The starting design was a 94-residue minibinder set against a ferredoxin family protein from Nitrososphaerota. All structures and binding effects described here came from computation, not measurement.

Target: MSPPSVSSSPSTSQTALTQPTAEQTAPAASPGGQTTISLTGTGANYSKIEGPIDPEFKSKRQITGMYQGIKVWGPVDPPGQLGIWGTEVTVDFDICVADGACIEACPVNVFEWLDTPGHPASEKKPFMIREKDCIFCMACENVCPPQCVKIFQKN

Starting design: QEVELEITMDVRGKEITNEMRMKFDPREVIEIMLRIRRVNKEKGKAIRAEITLRKVSPEWLGRLRQEIRRLNKDDPVLDEDDFFRQLAAPAPPQ

Here is the predicted structure of the unmutated complex.
Amino acid sequence: MSPPSVSSSPSTSQTALTQPTAEQTAPAASPGGQTTISLTGTGANYSKIEGPIDPEFKSKRQITGMYQGIKVWGPVDPPGQLGIWGTEVTVDFDICVADGACIEACPVNVFEWLDTPGHPASEKKPFMIREKDCIFCMACENVCPPQCVKIFQKN
Amino acid sequence: QEVELEITMDVRGKEITNEMRMKFDPREVIEIMLRIRRVNKEKGKAIRAEITLRKVSPEWLGRLRQEIRRLNKDDPVLDEDDFFRQLAAPAPPQ
């Protein structure tokens, strides 16, 4: 959980532990909507984790995959461990319990449900497929009961 | 030109208010409003979003009105009078 990868912080470029021991067999996809991870696999014996989402996760995690063009910050061992998804609109899928408040609250419809069968916290997640449409109102972050949503406003 | 936009929503009985200062042109504001109105209609009573524009010039508002009329020319998508009742009037410059 510790490897920061951001260059400007004194954090090392060390990618210590976020090794994907699970196989990520998604094919190298077309540039638009690239997918490099699968939602199926042999990852088991994970428990849901409690929030809030770590607001500093980008300095601690590596991007270990993509799903339909959305960045996935590891570790990822599907289906039981899915990581943190997104860039500006981020959700920790290992915390998310599929409450749906974020989808209900988004005034510009950033999210769709994504089936994640076999995940211990919930078997669907709010997938930020229209992340580029976010207007940074913070509604989804504010309403999420386990606080697994974090918005990073782009300047 | 920066436009100050305030969104207030009632989600599951919790009122949420956020203020944004972003570079919006009038077309972008209309598209945001249309998306929000669609979401409000689809989600029913539990969620309601209102947009208040602040610190906009009369010229900017005039362009907004022109864009609303352009979008409504064949099929009224936005009620211009209702839309402007929802917006905060810009303060006079002092």

The binder lay against the target with two strands and a helix. On strand 1, I7, M9 and V11 covered target A105, P107, C137, A139 and V143, and R12, in the following loop, formed salt bridges with target D99 and E104. Strand 2 ran along target I135 to N142. Helix 1 met target I103, E104, P107, V108, D133 and I135. Each design below was compared with the reference, the best design up to that point.

## Design 1: N18H

N18H, on strand 2, was predicted to be harmless and was not kept. The asparagine had hydrogen-bonded to the backbone of target C137. Histidine bonded to the backbone of neighboring F136 instead and still touched C137 and M138, so one polar anchor apparently replaced another.

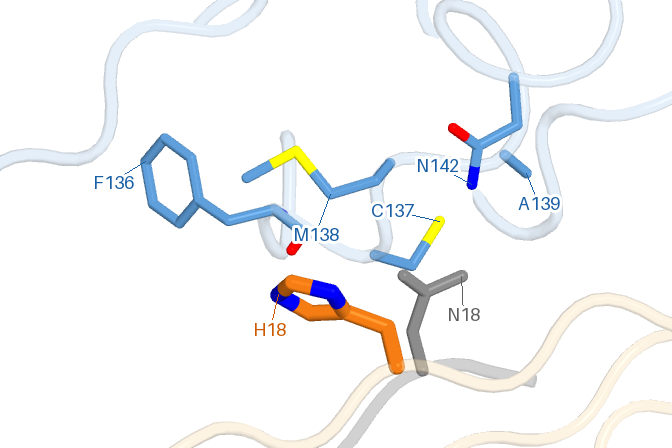
N18H near target F136, C137 and M138, with the old side chain in gray, the new one in orange and target residues in blue. Only one of the repeated predictions is pictured each time, with dashes for its possible hydrogen bonds; the text counts only contacts that most of the models share.

## Design 2: L78F

The loop mutation L78F was neither favored nor disfavored by the calculation, and L78 stayed. Neither side chain made lasting contact with the target. Elsewhere, R12 settled against target E104, while contacts with target N142 and V143 dropped away at no apparent cost.

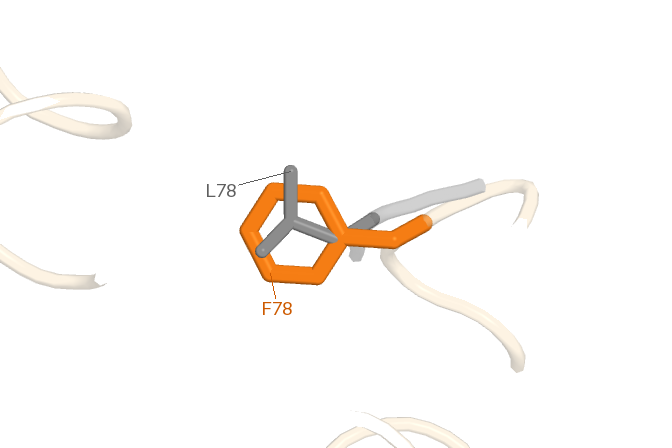
L78F, with the old binder overlaid on the new pose and no target residue near enough to draw.

## Design 3: K14S

K14S was predicted to diminish binding sharply and was rejected. From strand 2, the lysine had hydrogen-bonded to the backbone of target N142, whereas the serine design could not be placed reliably. Serine's short reach may have mattered, but design 2 had lost the same bond harmlessly, so that bond alone was a poor explanation.

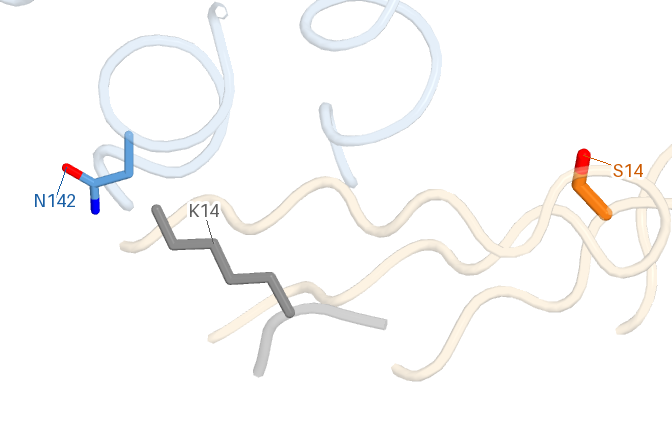
K14S overlaid on the earlier design's pose, beside target N142.

## Design 4: K43T

The calculation strongly disfavored K43T, in helix 1, and the lysine was retained. It had lain against target E104 and donated a hydrogen bond to the backbone of I103. No dependable binding position emerged with threonine, which is short, uncharged and, being branched near the backbone, a poor helix former.

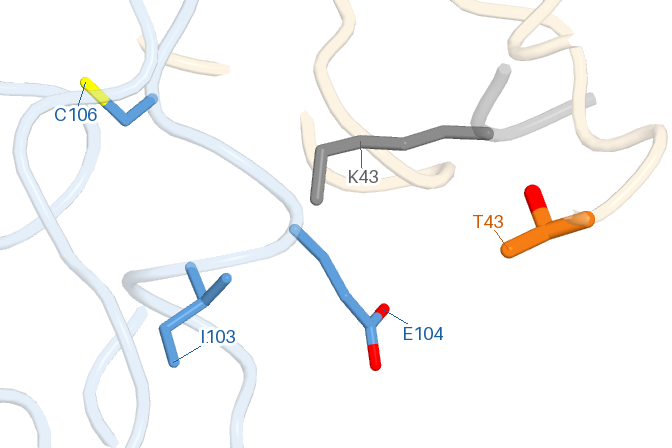
K43T overlaid on the earlier design's pose, near target I103, E104 and C106.

## Design 5: N18I

N18I was predicted to be very harmful and was discarded. Asparagine's bond to the backbone of target C137 gave way to an uncertain complex. Isoleucine has no side-chain hydrogen-bond donor, so it may have covered polar backbone atoms without satisfying them.

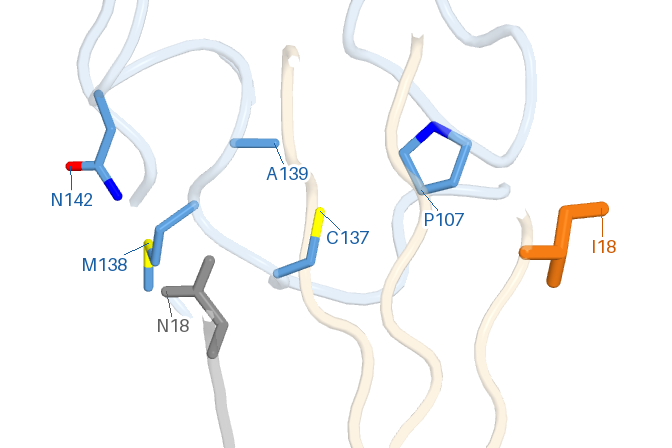
N18I overlaid on the earlier design's pose, near target C137, M138, A139 and N142.

## Design 6: M22L

Predicted binding was essentially unchanged by M22L, on strand 2, and the reference stood. Leucine preserved methionine's contact with target F136 and also reached Q153, while K14 and I16 let go of target N142. Either hydrophobic side chain seemed adequate beside the aromatic ring.

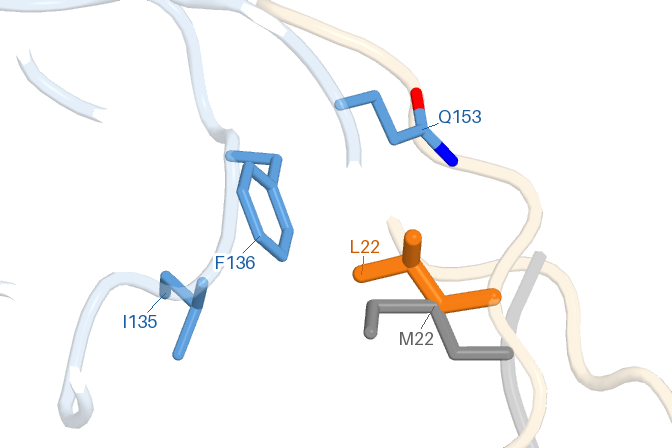
M22L beside target I135, F136 and Q153.

## Design 7: V11I

V11I, on strand 1, was predicted to be harmless but was not adopted. Isoleucine touched the same target residues as valine, A105 and V143, suggesting room for an extra carbon but little reward for it. The hydrogen bonding to target N142 passed from binder K14 to N18.

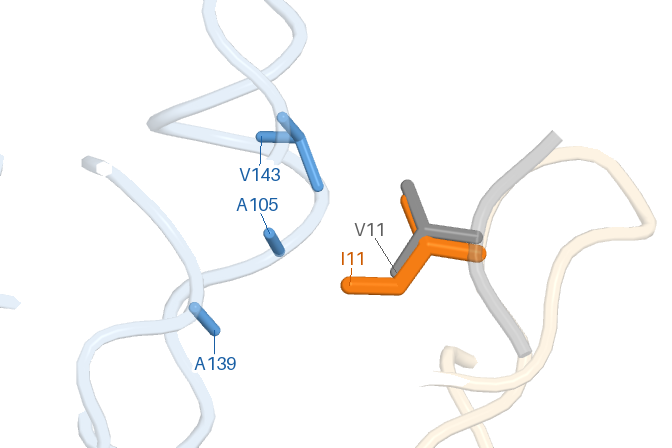
V11I near target A105, A139 and V143.

## Design 8: K43S

K43S was heavily disfavored by the calculation and was dropped. The lysine's contacts with target I103 and E104 were replaced by no trustworthy arrangement. Since serine is unbranched, threonine's branching could not account for both results. Loss of length or positive charge near the acidic E104 seemed likelier.

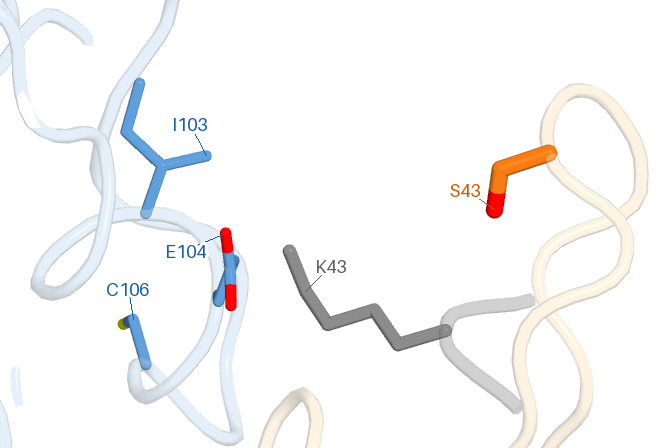
K43S overlaid on the earlier design's pose, near target I103, E104 and C106.

## Design 9: I47T

I47T was predicted to boost binding and became the reference. This loop isoleucine had rested on target E104, whereas threonine made no persistent contact. The contacts with target N142 also went, as did the salt bridge from binder R35 to target D133. These losses did not explain the gain, though a polar residue may have suited a loop beside a charged surface better.

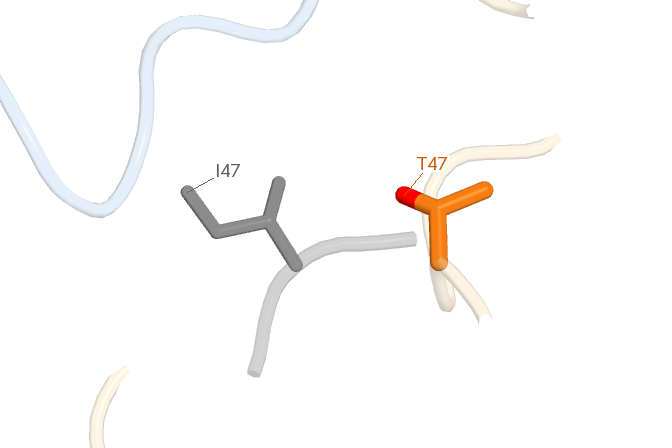
I47T, with the old binder overlaid on the new pose and no target residue within drawing range.

## Design 10: A49V

The calculation was indifferent to A49V, on strand 3, so alanine remained. Both residues only grazed target P107, and the extra bulk found no new partner.

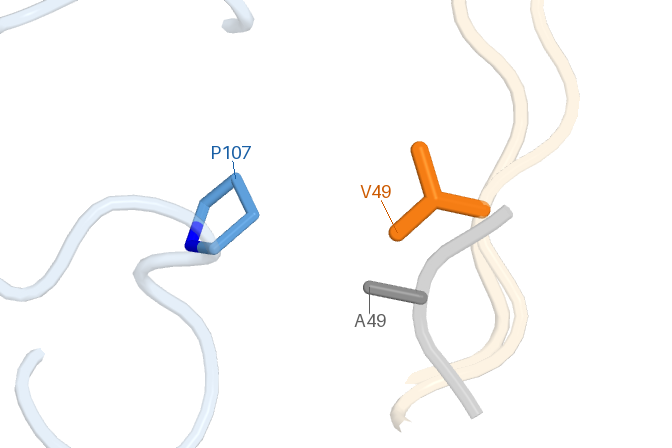
A49V beside target P107.

## Design 11: N18Y

N18Y was predicted to diminish binding greatly and was set aside. In this reference the asparagine simply rested against target C137, and with tyrosine the binder's placement became unreliable. Histidine had been tolerated, so the trouble was probably tyrosine's larger ring and more distant donor, not aromatic character itself.

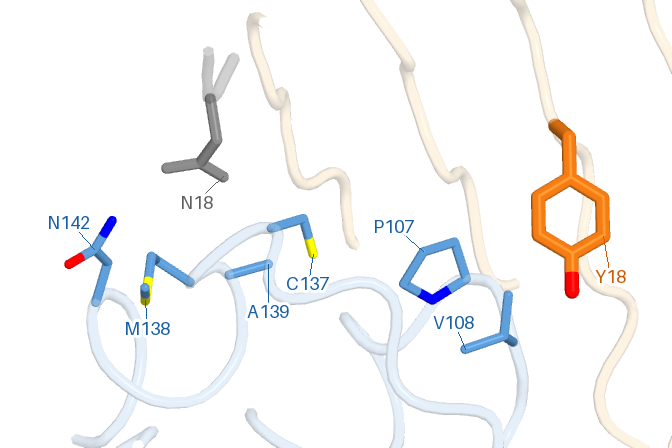
N18Y overlaid on the earlier design's pose, near target P107, C137, M138 and A139.

## Design 12: N18R

The calculation favored N18R, which joined T47 in the new reference. Where asparagine had only touched target C137, arginine hydrogen-bonded to its backbone and also lay against A139. Binder K43 bonded to the backbone of target I103, and A49 closed onto target P107. A flexible chain ending in donors plausibly allowed both packing and hydrogen bonding.

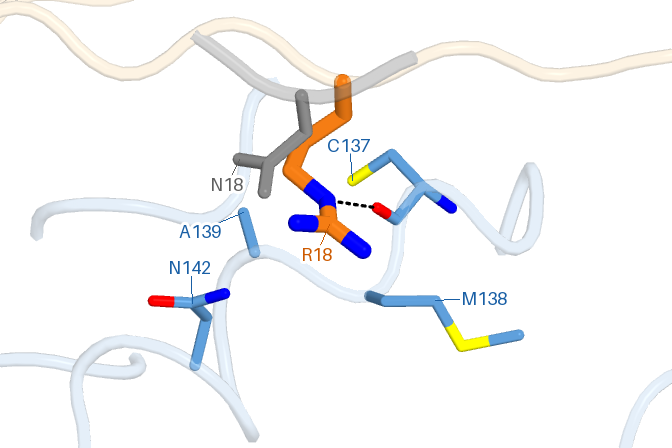
N18R near target C137, M138, A139 and N142.

## Design 13: K14R

K14R was predicted to be harmless and was not carried forward. By now the lysine had no regular partner on the target, and arginine found none either. Taken with the serine result, this hinted that length or charge mattered for reasons the contacts did not reveal.

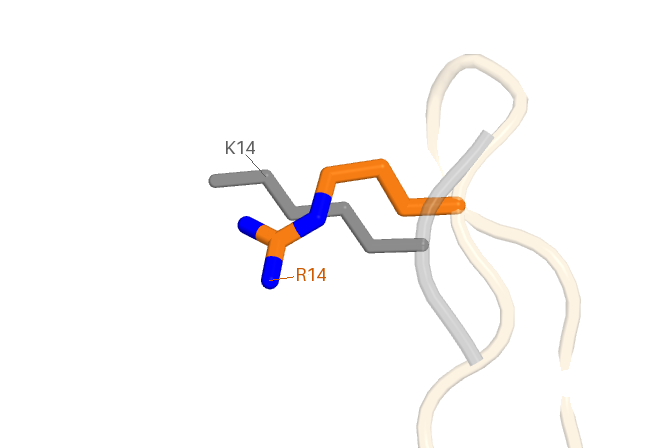
K14R, with no target residue near enough to draw.

## Design 14: M9V

M9V, on strand 1, was predicted to neither boost nor diminish binding, and methionine stayed. Valine kept the contact with target A139 and traded A105 for P107. Binder I7, V11 and I16 picked up contacts, while R12 and R18 lost some, including the bond from R18 to target C137. The gains and losses apparently balanced.

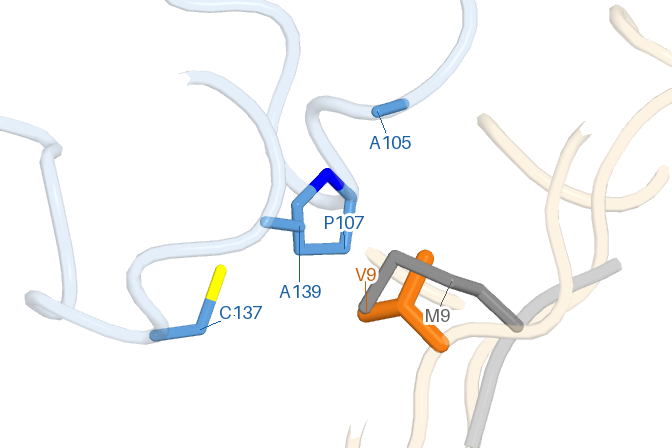
M9V among target A105, P107, C137 and A139.

## Design 15: T47D

T47D was predicted to be helpful and became the reference, with R18 retained. Threonine had only brushed target E104, and aspartate had no stable target partner. Its neighbor, binder R48, now hydrogen-bonded to the backbone of target E104 and C106, while K43 gave up its backbone bonds to I103 and C106, and V39 left P107. The benefit was probably indirect, with the altered loop presenting R48 to the target.

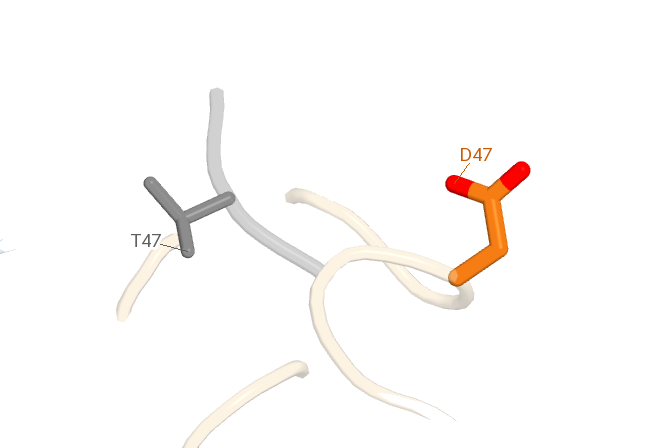
T47D, with the old binder overlaid on the new pose and no target residue close enough to show.

## Design 16: A46R

A46R, in the same loop, was predicted to have no appreciable effect and was not kept. Neither alanine nor arginine engaged the target consistently, so a positive charge added here brought no evident benefit.

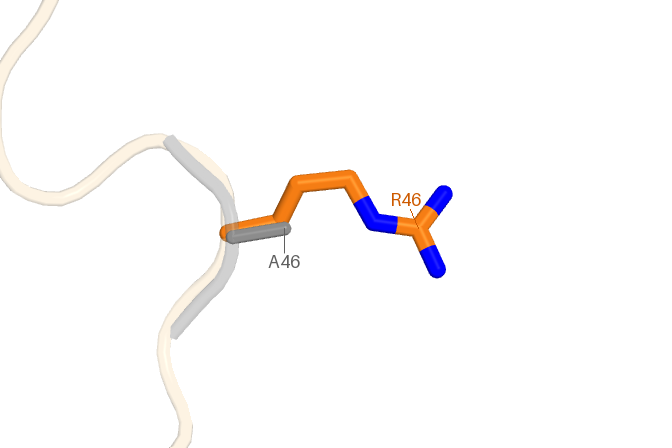
A46R, with no target residue within drawing range.

## Design 17: R18N

The reversion R18N was predicted to be harmless, and the reference kept its arginine. Asparagine lost the contacts with target C137 but still touched A139 and hydrogen-bonded to N142. Binder M9 shifted from target A139 to C106. Arginine's earlier advantage thus seemed to depend on context, fading once D47 was present.

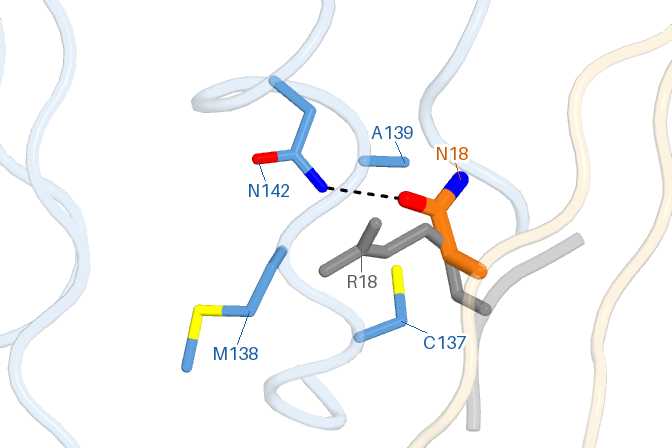
R18N near target C137, M138, A139 and N142.

## The overall best design

Design 15 was the best overall. It differed from the start only by N18R and I47D, yet was predicted to bind far better, with a confidently modelled interface.

Final design: QEVELEITMDVRGKEITREMRMKFDPREVIEIMLRIRRVNKEKGKADRAEITLRKVSPEWLGRLRQEIRRLNKDDPVLDEDDFFRQLAAPAPPQ

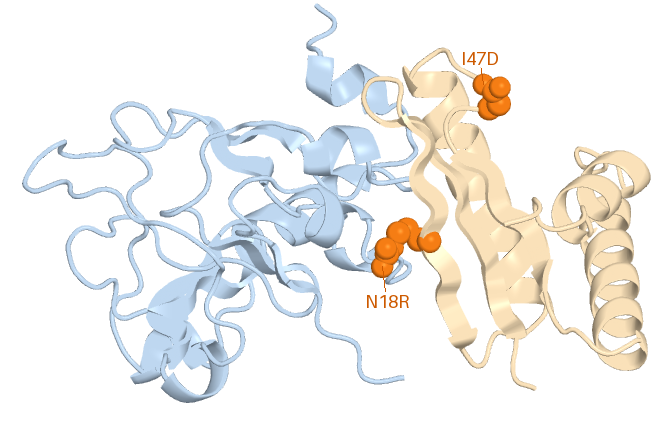
The whole final complex, with the target in pale blue, the binder in pale orange and the side chains that differ from the start as orange spheres.

The predictions favored a hydrophobic core bordered by hydrogen-bond donors. In the final design, binder I7, I36 and A49 covered target P107, while I7, M20 and I32 met target I135, and M20 also reached F136 and C137. Binder M9 and V11 sat on target A139 and A105, and V39 on V108 and N109. Conservative hydrophobic swaps at binder positions 9, 11, 22 and 49 made little difference.

Around this core, binder arginines supplied the polar links: R12 to the acidic D99 and E104, and R18, R35 and R48 to the target backbone at C137, D133, and E104 and C106, respectively. Of these, only position 18 was varied. It accepted arginine, asparagine or histidine, suggesting a need for a flexible or compact donor. At binder position 47, the predictions favored threonine over isoleucine, and later aspartate over threonine, without a steady target contact from either.

The calculation argued against isoleucine or tyrosine at binder position 18, serine at 14, and serine or threonine at 43. Long, basic residues were the safer choice at 14 and 43, even though neither lysine held a steady target contact in the final model.